# Reading side-chain edits in a minibinder against a carrier domain-containing protein

The target, a carrier domain-containing protein: MKNIDKLKKILIEIFKIENIDEITDEMGPNDIKDWDSLAHVELVNALEEEFEINLDVIDISRMYTIGDIKKILNKYEVEI

The starting minibinder, 76 residues long: SNVSPEDRQRAIRFFFFMMDEIGRIIAENPGKSQEEQRQLVAEAHERVAAEEGVIDEIKDSLLPLILELFEALYNQ

Computed backbone of the complex, before any changes:
Amino acid sequence: MKNIDKLKKILIEIFKIENIDEITDEMGPNDIKDWDSLAHVELVNALEEEFEINLDVIDISRMYTIGDIKKILNKYEVEI
Amino acid sequence: SNVSPEDRQRAIRFFFFMMDEIGRIIAENPGKSQEEQRQLVAEAHERVAAEEGVIDEIKDSLLPLILELFEALYNQ
């Protein structure tokens, strides 16, 4: 499974997304209703487990949008 | 990360709470200048970090990011 497909699966499950094709890189917690603090913790845990990385607190706090998640994963050498 | 899982969860909850608090400060203080509102955000950052049990290292690391988020939201 490609990394982008793994990321999409995590996003669908954590944010309860019905149509992943409508999700854009500019979307964040103000656009995705189920993206609250609990979901953010679950997201971080899922990303770390799936990609075998350890995200630091600053990078976790900078995950404002879907695009930010992709940029930060690339920082950790998870090519998206 | 080298922080405990509990401190990490507190940091995430604190950050999301501060996002809401910034929005509230901007909405409820339209007669105050950007500098006055920035000071309110800095004061809230200190108070909420203490209330949420966020350790000083994390609190201090997040302050610049919280203030940059304030500047972005204030100017939109």

The site on the target combines helical residues, including S37, H40, V41, E48, V57, I58, I60, S61 and R62, with the loop residues P29, W35, D36, N54, L55 and Y64. The starting binder meets it mostly through helix 1, which presents R8, Q9, I12, F15 and F16, while helix 3 contributes L65.

Every structure and every effect on binding described here comes from computation, and none from measurement. Each variant is compared with its parent, the best design so far.

## 1. R8K

Problem: What happens when R8K exchanges one positive side chain for another in binder helix 1?

Solution: Predicted binding is much stronger, and this variant becomes the parent. Like arginine, K8 forms a salt bridge with target E48 and rests against I60. It adds hydrogen bonds to target N54 and the backbone of L55, while binder E68 gains a salt bridge with target R62. Lysine's compact charged tip probably fits this polar cluster better than arginine's broad one.

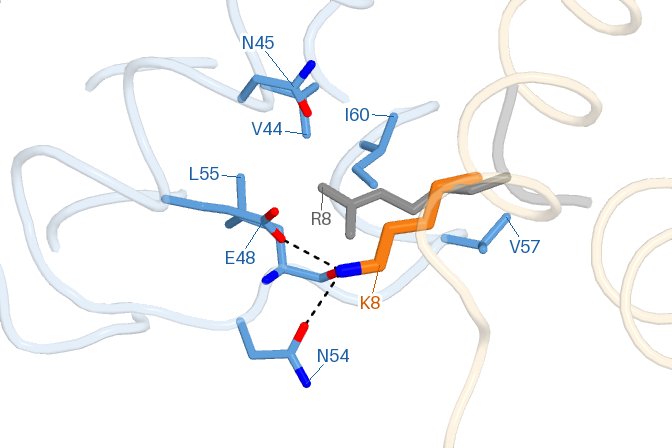
R8K is shown with the old side chain gray, the new one orange, and target residues, including E48, N54, L55 and I60, blue. The close-ups each come from a single predicted structure, whose polar contacts are dashed; only those that persist from model to model count as bonds in the text.

## 2. L65F

Problem: How does binder helix 3 take an aromatic ring with L65F?

Solution: Computed binding goes down sharply, so leucine stays. Both side chains touch target I58 and R62. Elsewhere, binder M19 and L69 gain contacts with target P29 and Y64, respectively, and binder L62 leaves target V57. The ring may disturb how the helix sits, but the contacts alone do not explain so large a drop.

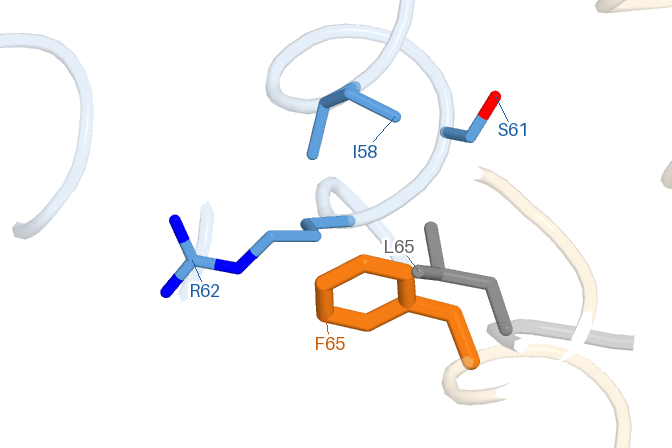
L65F appears beside target I58, S61 and R62.

## 3. E71D

Problem: Does it matter if E71D shortens an acidic side chain in helix 3?

Solution: Predicted binding is about the same, and the parent is kept. Neither residue holds a steady contact with the target, and the charge is preserved. Binder F16 loses touch with target W35 at no evident cost.

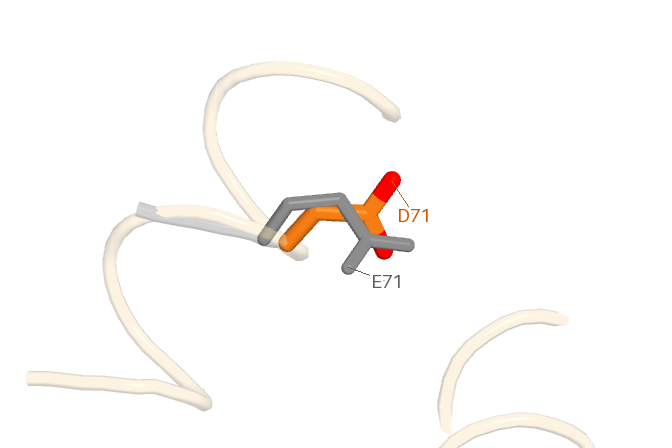
E71D has no target residue near enough to be drawn.

## 4. I12Y

Problem: What follows when I12Y puts tyrosine in place of a branched aliphatic residue in helix 1?

Solution: Predicted binding is far weaker, and the edit is dropped. In the parent, I12 nestles among target S37, H40, V41, V44 and I60. The variant cannot be placed reliably on the target, so its contacts are unknown. Plausibly, the long ring and its hydroxyl do not fit this enclosed, largely nonpolar spot.

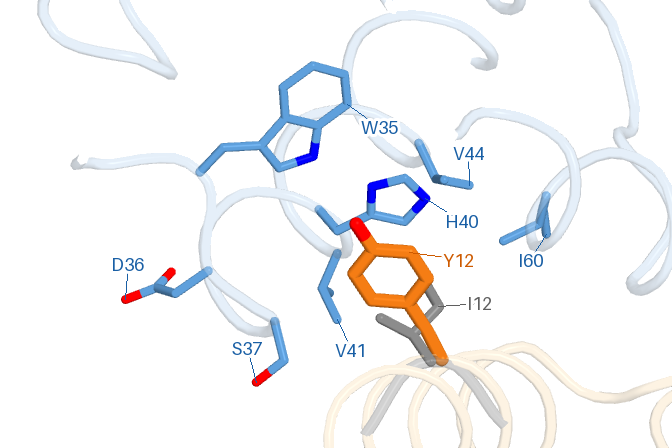
I12Y is laid onto the parent's pose, among target residues including S37, H40, V41, V44 and I60.

## 5. M19Q

Problem: M19Q makes a helix 1 side chain polar while keeping a similar length. Which way does binding move?

Solution: Computed binding goes up, and Q19 is carried forward. M19 touches target Y64, whereas glutamine has no steady partner. Binder A11 now meets target V57, and binder L65 trades target I58 for S61. An amide may suit this apparently exposed position, though the contacts give no clear cause.

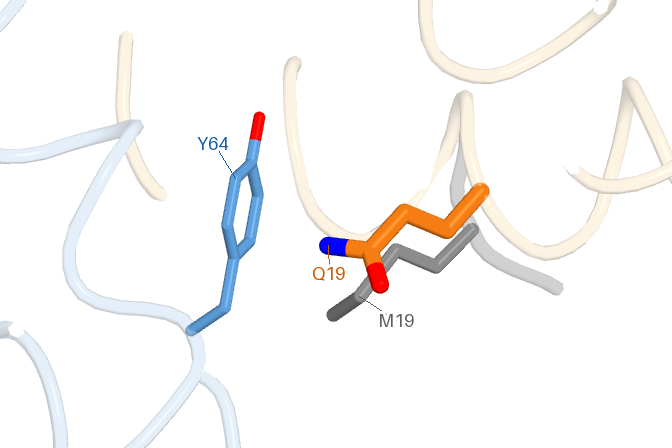
M19Q is shown next to target Y64.

## 6. K8M+I58K

Problem: What if K8M+I58K removes a positive charge from binder helix 1 and adds one to helix 3?

Solution: Predicted binding becomes much weaker, and neither edit is kept. M8 still touches target I60 but loses the salt bridge to E48 and the hydrogen bonds to N54 and L55. Binder residue 58, now lysine, gives up target V57, and the pose shifts. Either the lost polar network or the lost nonpolar contact could be responsible.

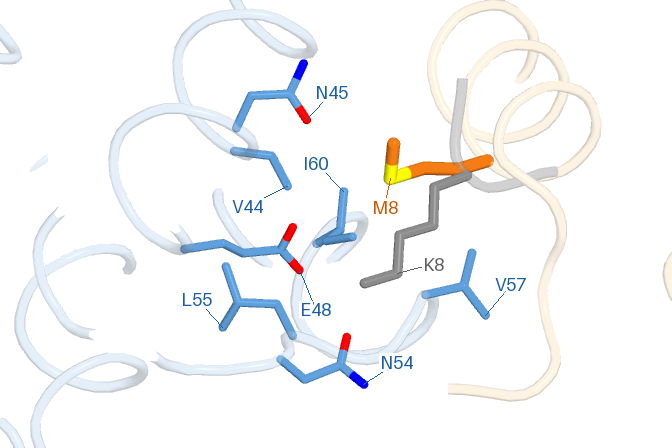
K8M is drawn with target residues including E48, N54, L55 and I60.

## 7. F15M+L73E

Problem: How does F15M+L73E fare, with a flexible side chain in helix 1 and a new acid in helix 3?

Solution: Predicted binding is stronger, and both edits enter the parent. M15 keeps the contact with target S61 but not with Y64, and binder F16 regains target W35, which it lost again in variant 5. Binder position 73 has no lasting target contact before or after. This variant alone cannot say which edit helps.

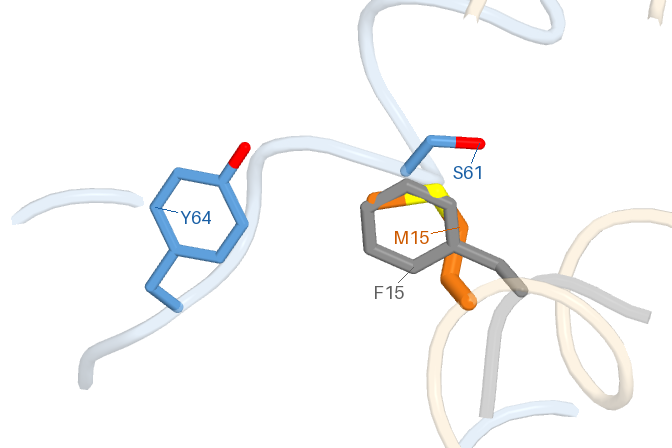
F15M appears with target S61 and Y64.

## 8. F16R

Problem: What does F16R do by replacing a helix 1 ring with a positive side chain?

Solution: Computed binding goes down, so F16 remains. The ring lies against target P29, W35, D36, S37 and H40. Arginine instead meets target L38 and V41, with the binder in a different pose. The original patch seems to prefer a flat, nonpolar partner, even though it includes an aspartate.

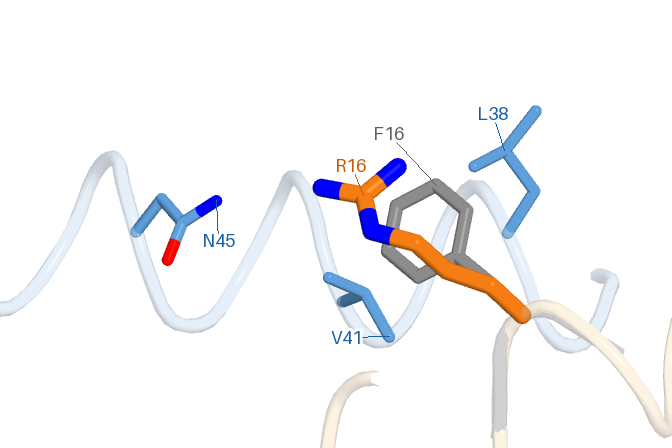
F16R is shown near target L38, V41 and N45, with the parent laid onto the new pose.

## 9. A11V+Q19Y

Problem: A11V+Q19Y enlarges two side chains in helix 1. What is the result?

Solution: Predicted binding is weaker, and the parent stands. V11 presses against target V57, which alanine only grazes, and Y19 reaches target Y64. Binder V3 and L62 also gain contacts. These additions do not explain the decline, and they show that more contact need not mean a better prediction.

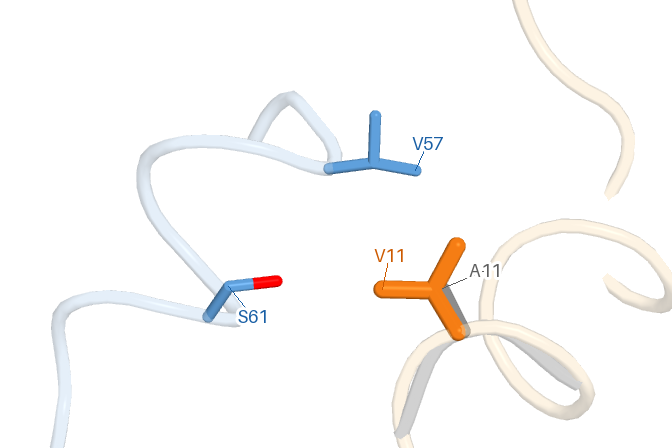
A11V sits beside target V57 and S61.

## 10. K8I+F16K

Problem: What comes of K8I+F16K, which in effect moves a lysine along helix 1?

Solution: Computed binding goes down steeply, and both edits are discarded. No dependable pose emerges. The variant removes both the amine that pairs with target E48 and the ring that covers target P29, W35 and H40. Both losses probably matter, but their shares cannot be separated.

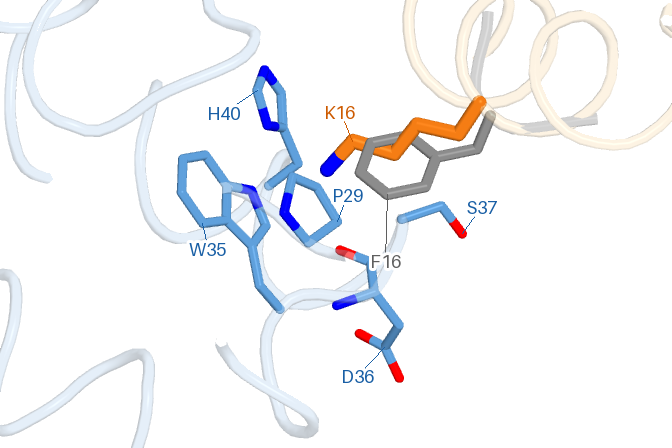
F16K is laid onto the parent's pose beside target P29, W35, D36, S37 and H40.

## 11. M18S

Problem: Does binding respond when M18S makes a helix 1 residue small and polar?

Solution: Computed binding is essentially unchanged, and M18 stays. Neither side chain engages the target steadily, which probably explains why such a different residue is tolerated.

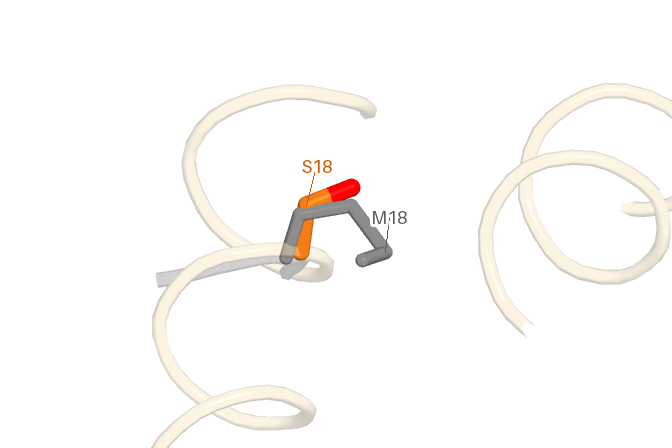
M18S is shown with no target residue within drawing range.

## 12. M15F

Problem: What happens when M15F restores the original ring in helix 1 while E73 stays?

Solution: Predicted binding holds about level, so the parent keeps M15. F15 adds target Y64 to its contact with S61, and binder A11, I12 and L62 gain nonpolar contacts, while F16 loses target W35. Since the two residues at position 15 do about equally well, L73E is the likelier source of the gain in variant 7, for reasons the contacts do not reveal.

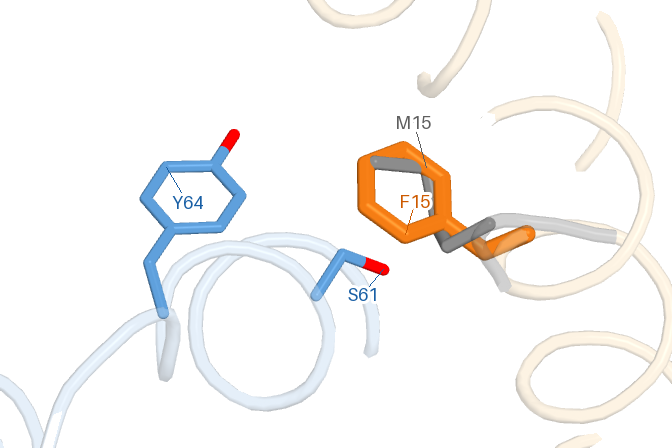
M15F is drawn alongside target S61 and Y64.

## 13. K8D+L65M

Problem: K8D+L65M reverses a charge in helix 1 and puts an unbranched side chain in helix 3. How does it compare?

Solution: Predicted binding is far weaker, and the parent is unchanged. There, K8 pairs with target E48 and L65 rests on target S61 and R62, but the variant has no trustworthy pose. Repulsion between D8 and target E48 is a reasonable guess, although L65M may contribute.

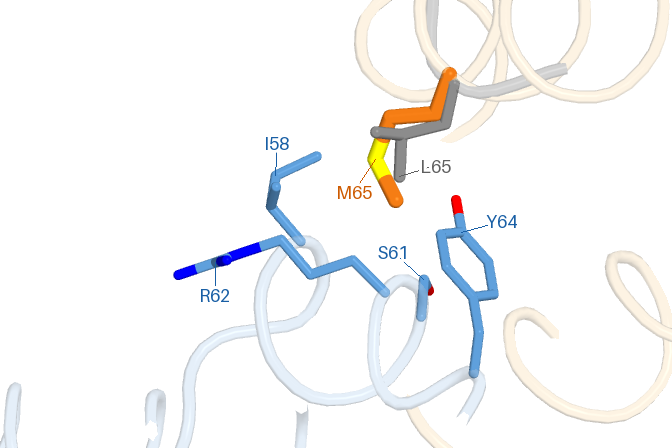
L65M is laid onto the parent's pose near target I58, S61, R62 and Y64.

## 14. F16D

Problem: How does a short acid do in helix 1 with F16D?

Solution: Computed binding goes down a long way, and the edit is rejected. D16 merely brushes target S37, L38 and V41, giving up the ring's broad contact. The pose shifts, and binder K8, Q9 and I12 lose target I60, V41 and S37, respectively. With either charge faring worse here, the ring probably helps hold helix 1 in position.

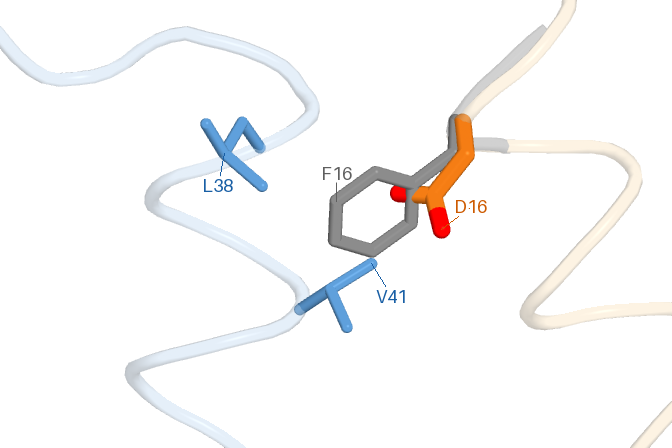
F16D appears near target L38 and V41, with the parent laid onto the new pose.

## 15. M15L+L69W

Problem: What is the effect of M15L+L69W, a branched residue in helix 1 and an indole in helix 3?

Solution: Predicted binding is weaker, so neither edit continues. L15 still touches target S61, and W69 keeps leucine's contact with target Y64 while adding a hydrogen bond to it. However, binder F16 loses target W35 and binder L65 loses target R62. The indole's bulk may unsettle the packing, but its effect is not isolated.

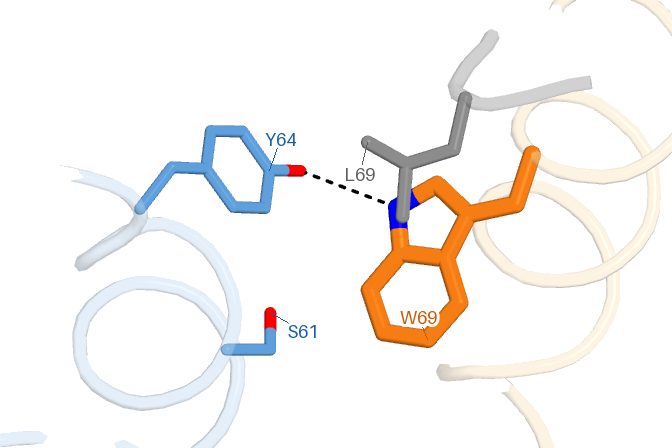
L69W is shown with target S61 and Y64.

## 16. L62T

Problem: What does a smaller, more polar residue do in helix 3 with L62T?

Solution: Computed binding goes down, and L62 is retained. Leucine only skims target V57, I58 and S61, and threonine skims the last two. The binder's own S61 gains a contact with target I58. These small changes explain little; threonine may support the helix or the binder's core less well.

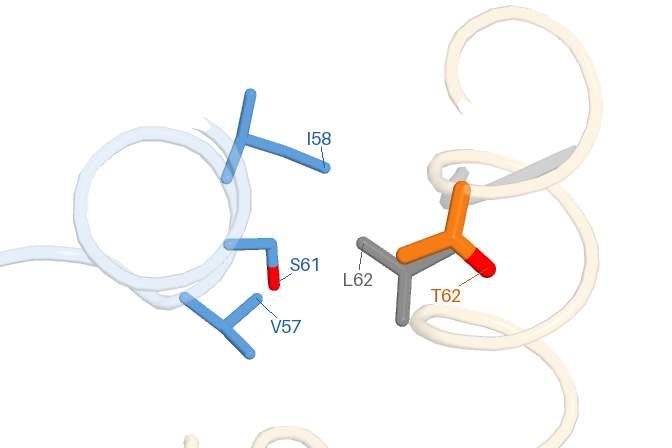
L62T lies near target V57, I58 and S61.

## 17. L65F

Problem: How does L65F in helix 3 behave in a parent that now also carries M15, Q19 and E73?

Solution: Predicted binding is again much weaker, and leucine is kept. L65 touches target S61 and R62, whereas F65 touches R62 and Y64. Binder V3 and K8 gain target V57, and Q19 gains target Y64. The same outcome in two parents suggests that the ring's size or shape is unsuitable here.

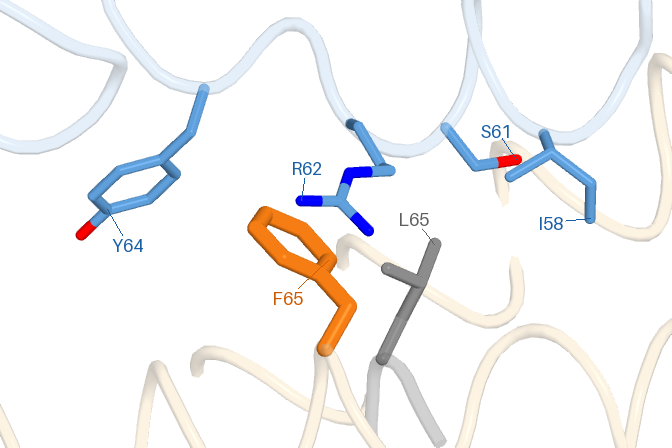
L65F is drawn among target I58, S61, R62 and Y64.

## What this target wants from a binder

The best design is variant 7, which carries R8K+F15M+M19Q+L73E. Its predicted binding is much stronger than that of the start, and its interface is modelled with confidence.

Its sequence: SNVSPEDKQRAIRFMFFMQDEIGRIIAENPGKSQEEQRQLVAEAHERVAAEEGVIDEIKDSLLPLILELFEAEYNQ

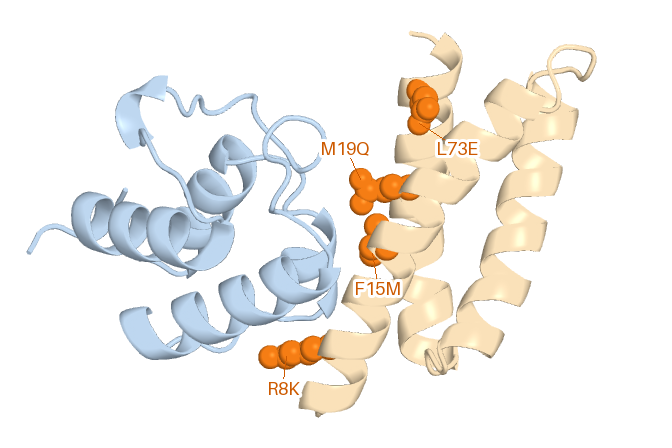
The final complex shows the target in pale blue and the binder in pale orange, with side chains that differ from the start as orange spheres.

The predictions favor an interface carried by binder positions 8, 12 and 16 in helix 1. Lysine at 8 links target E48, N54 and the L55 backbone. Isoleucine at 12 fits among target S37, H40, V41 and I60. Phenylalanine at 16 covers the target patch around P29, W35 and H40. Position 15, against target S61, accepts methionine or phenylalanine.

In helix 3, they favor leucine at 65, against target S61 and R62, and leucine at 62. Binder I58 and L69 meet target V57 and Y64, though neither is edited alone. Polar residues appear preferable at binder positions 19 and, by inference, 73, while M18S and E71D make little difference.

The predictions argue against tyrosine at 12, phenylalanine at 65, threonine at 62 and either charge at 16. Every variant that replaces K8 also has much weaker predicted binding, although each carries a second edit. Overall, a side chain whose shape and chemistry match its patch is favored over one that simply touches more of the target.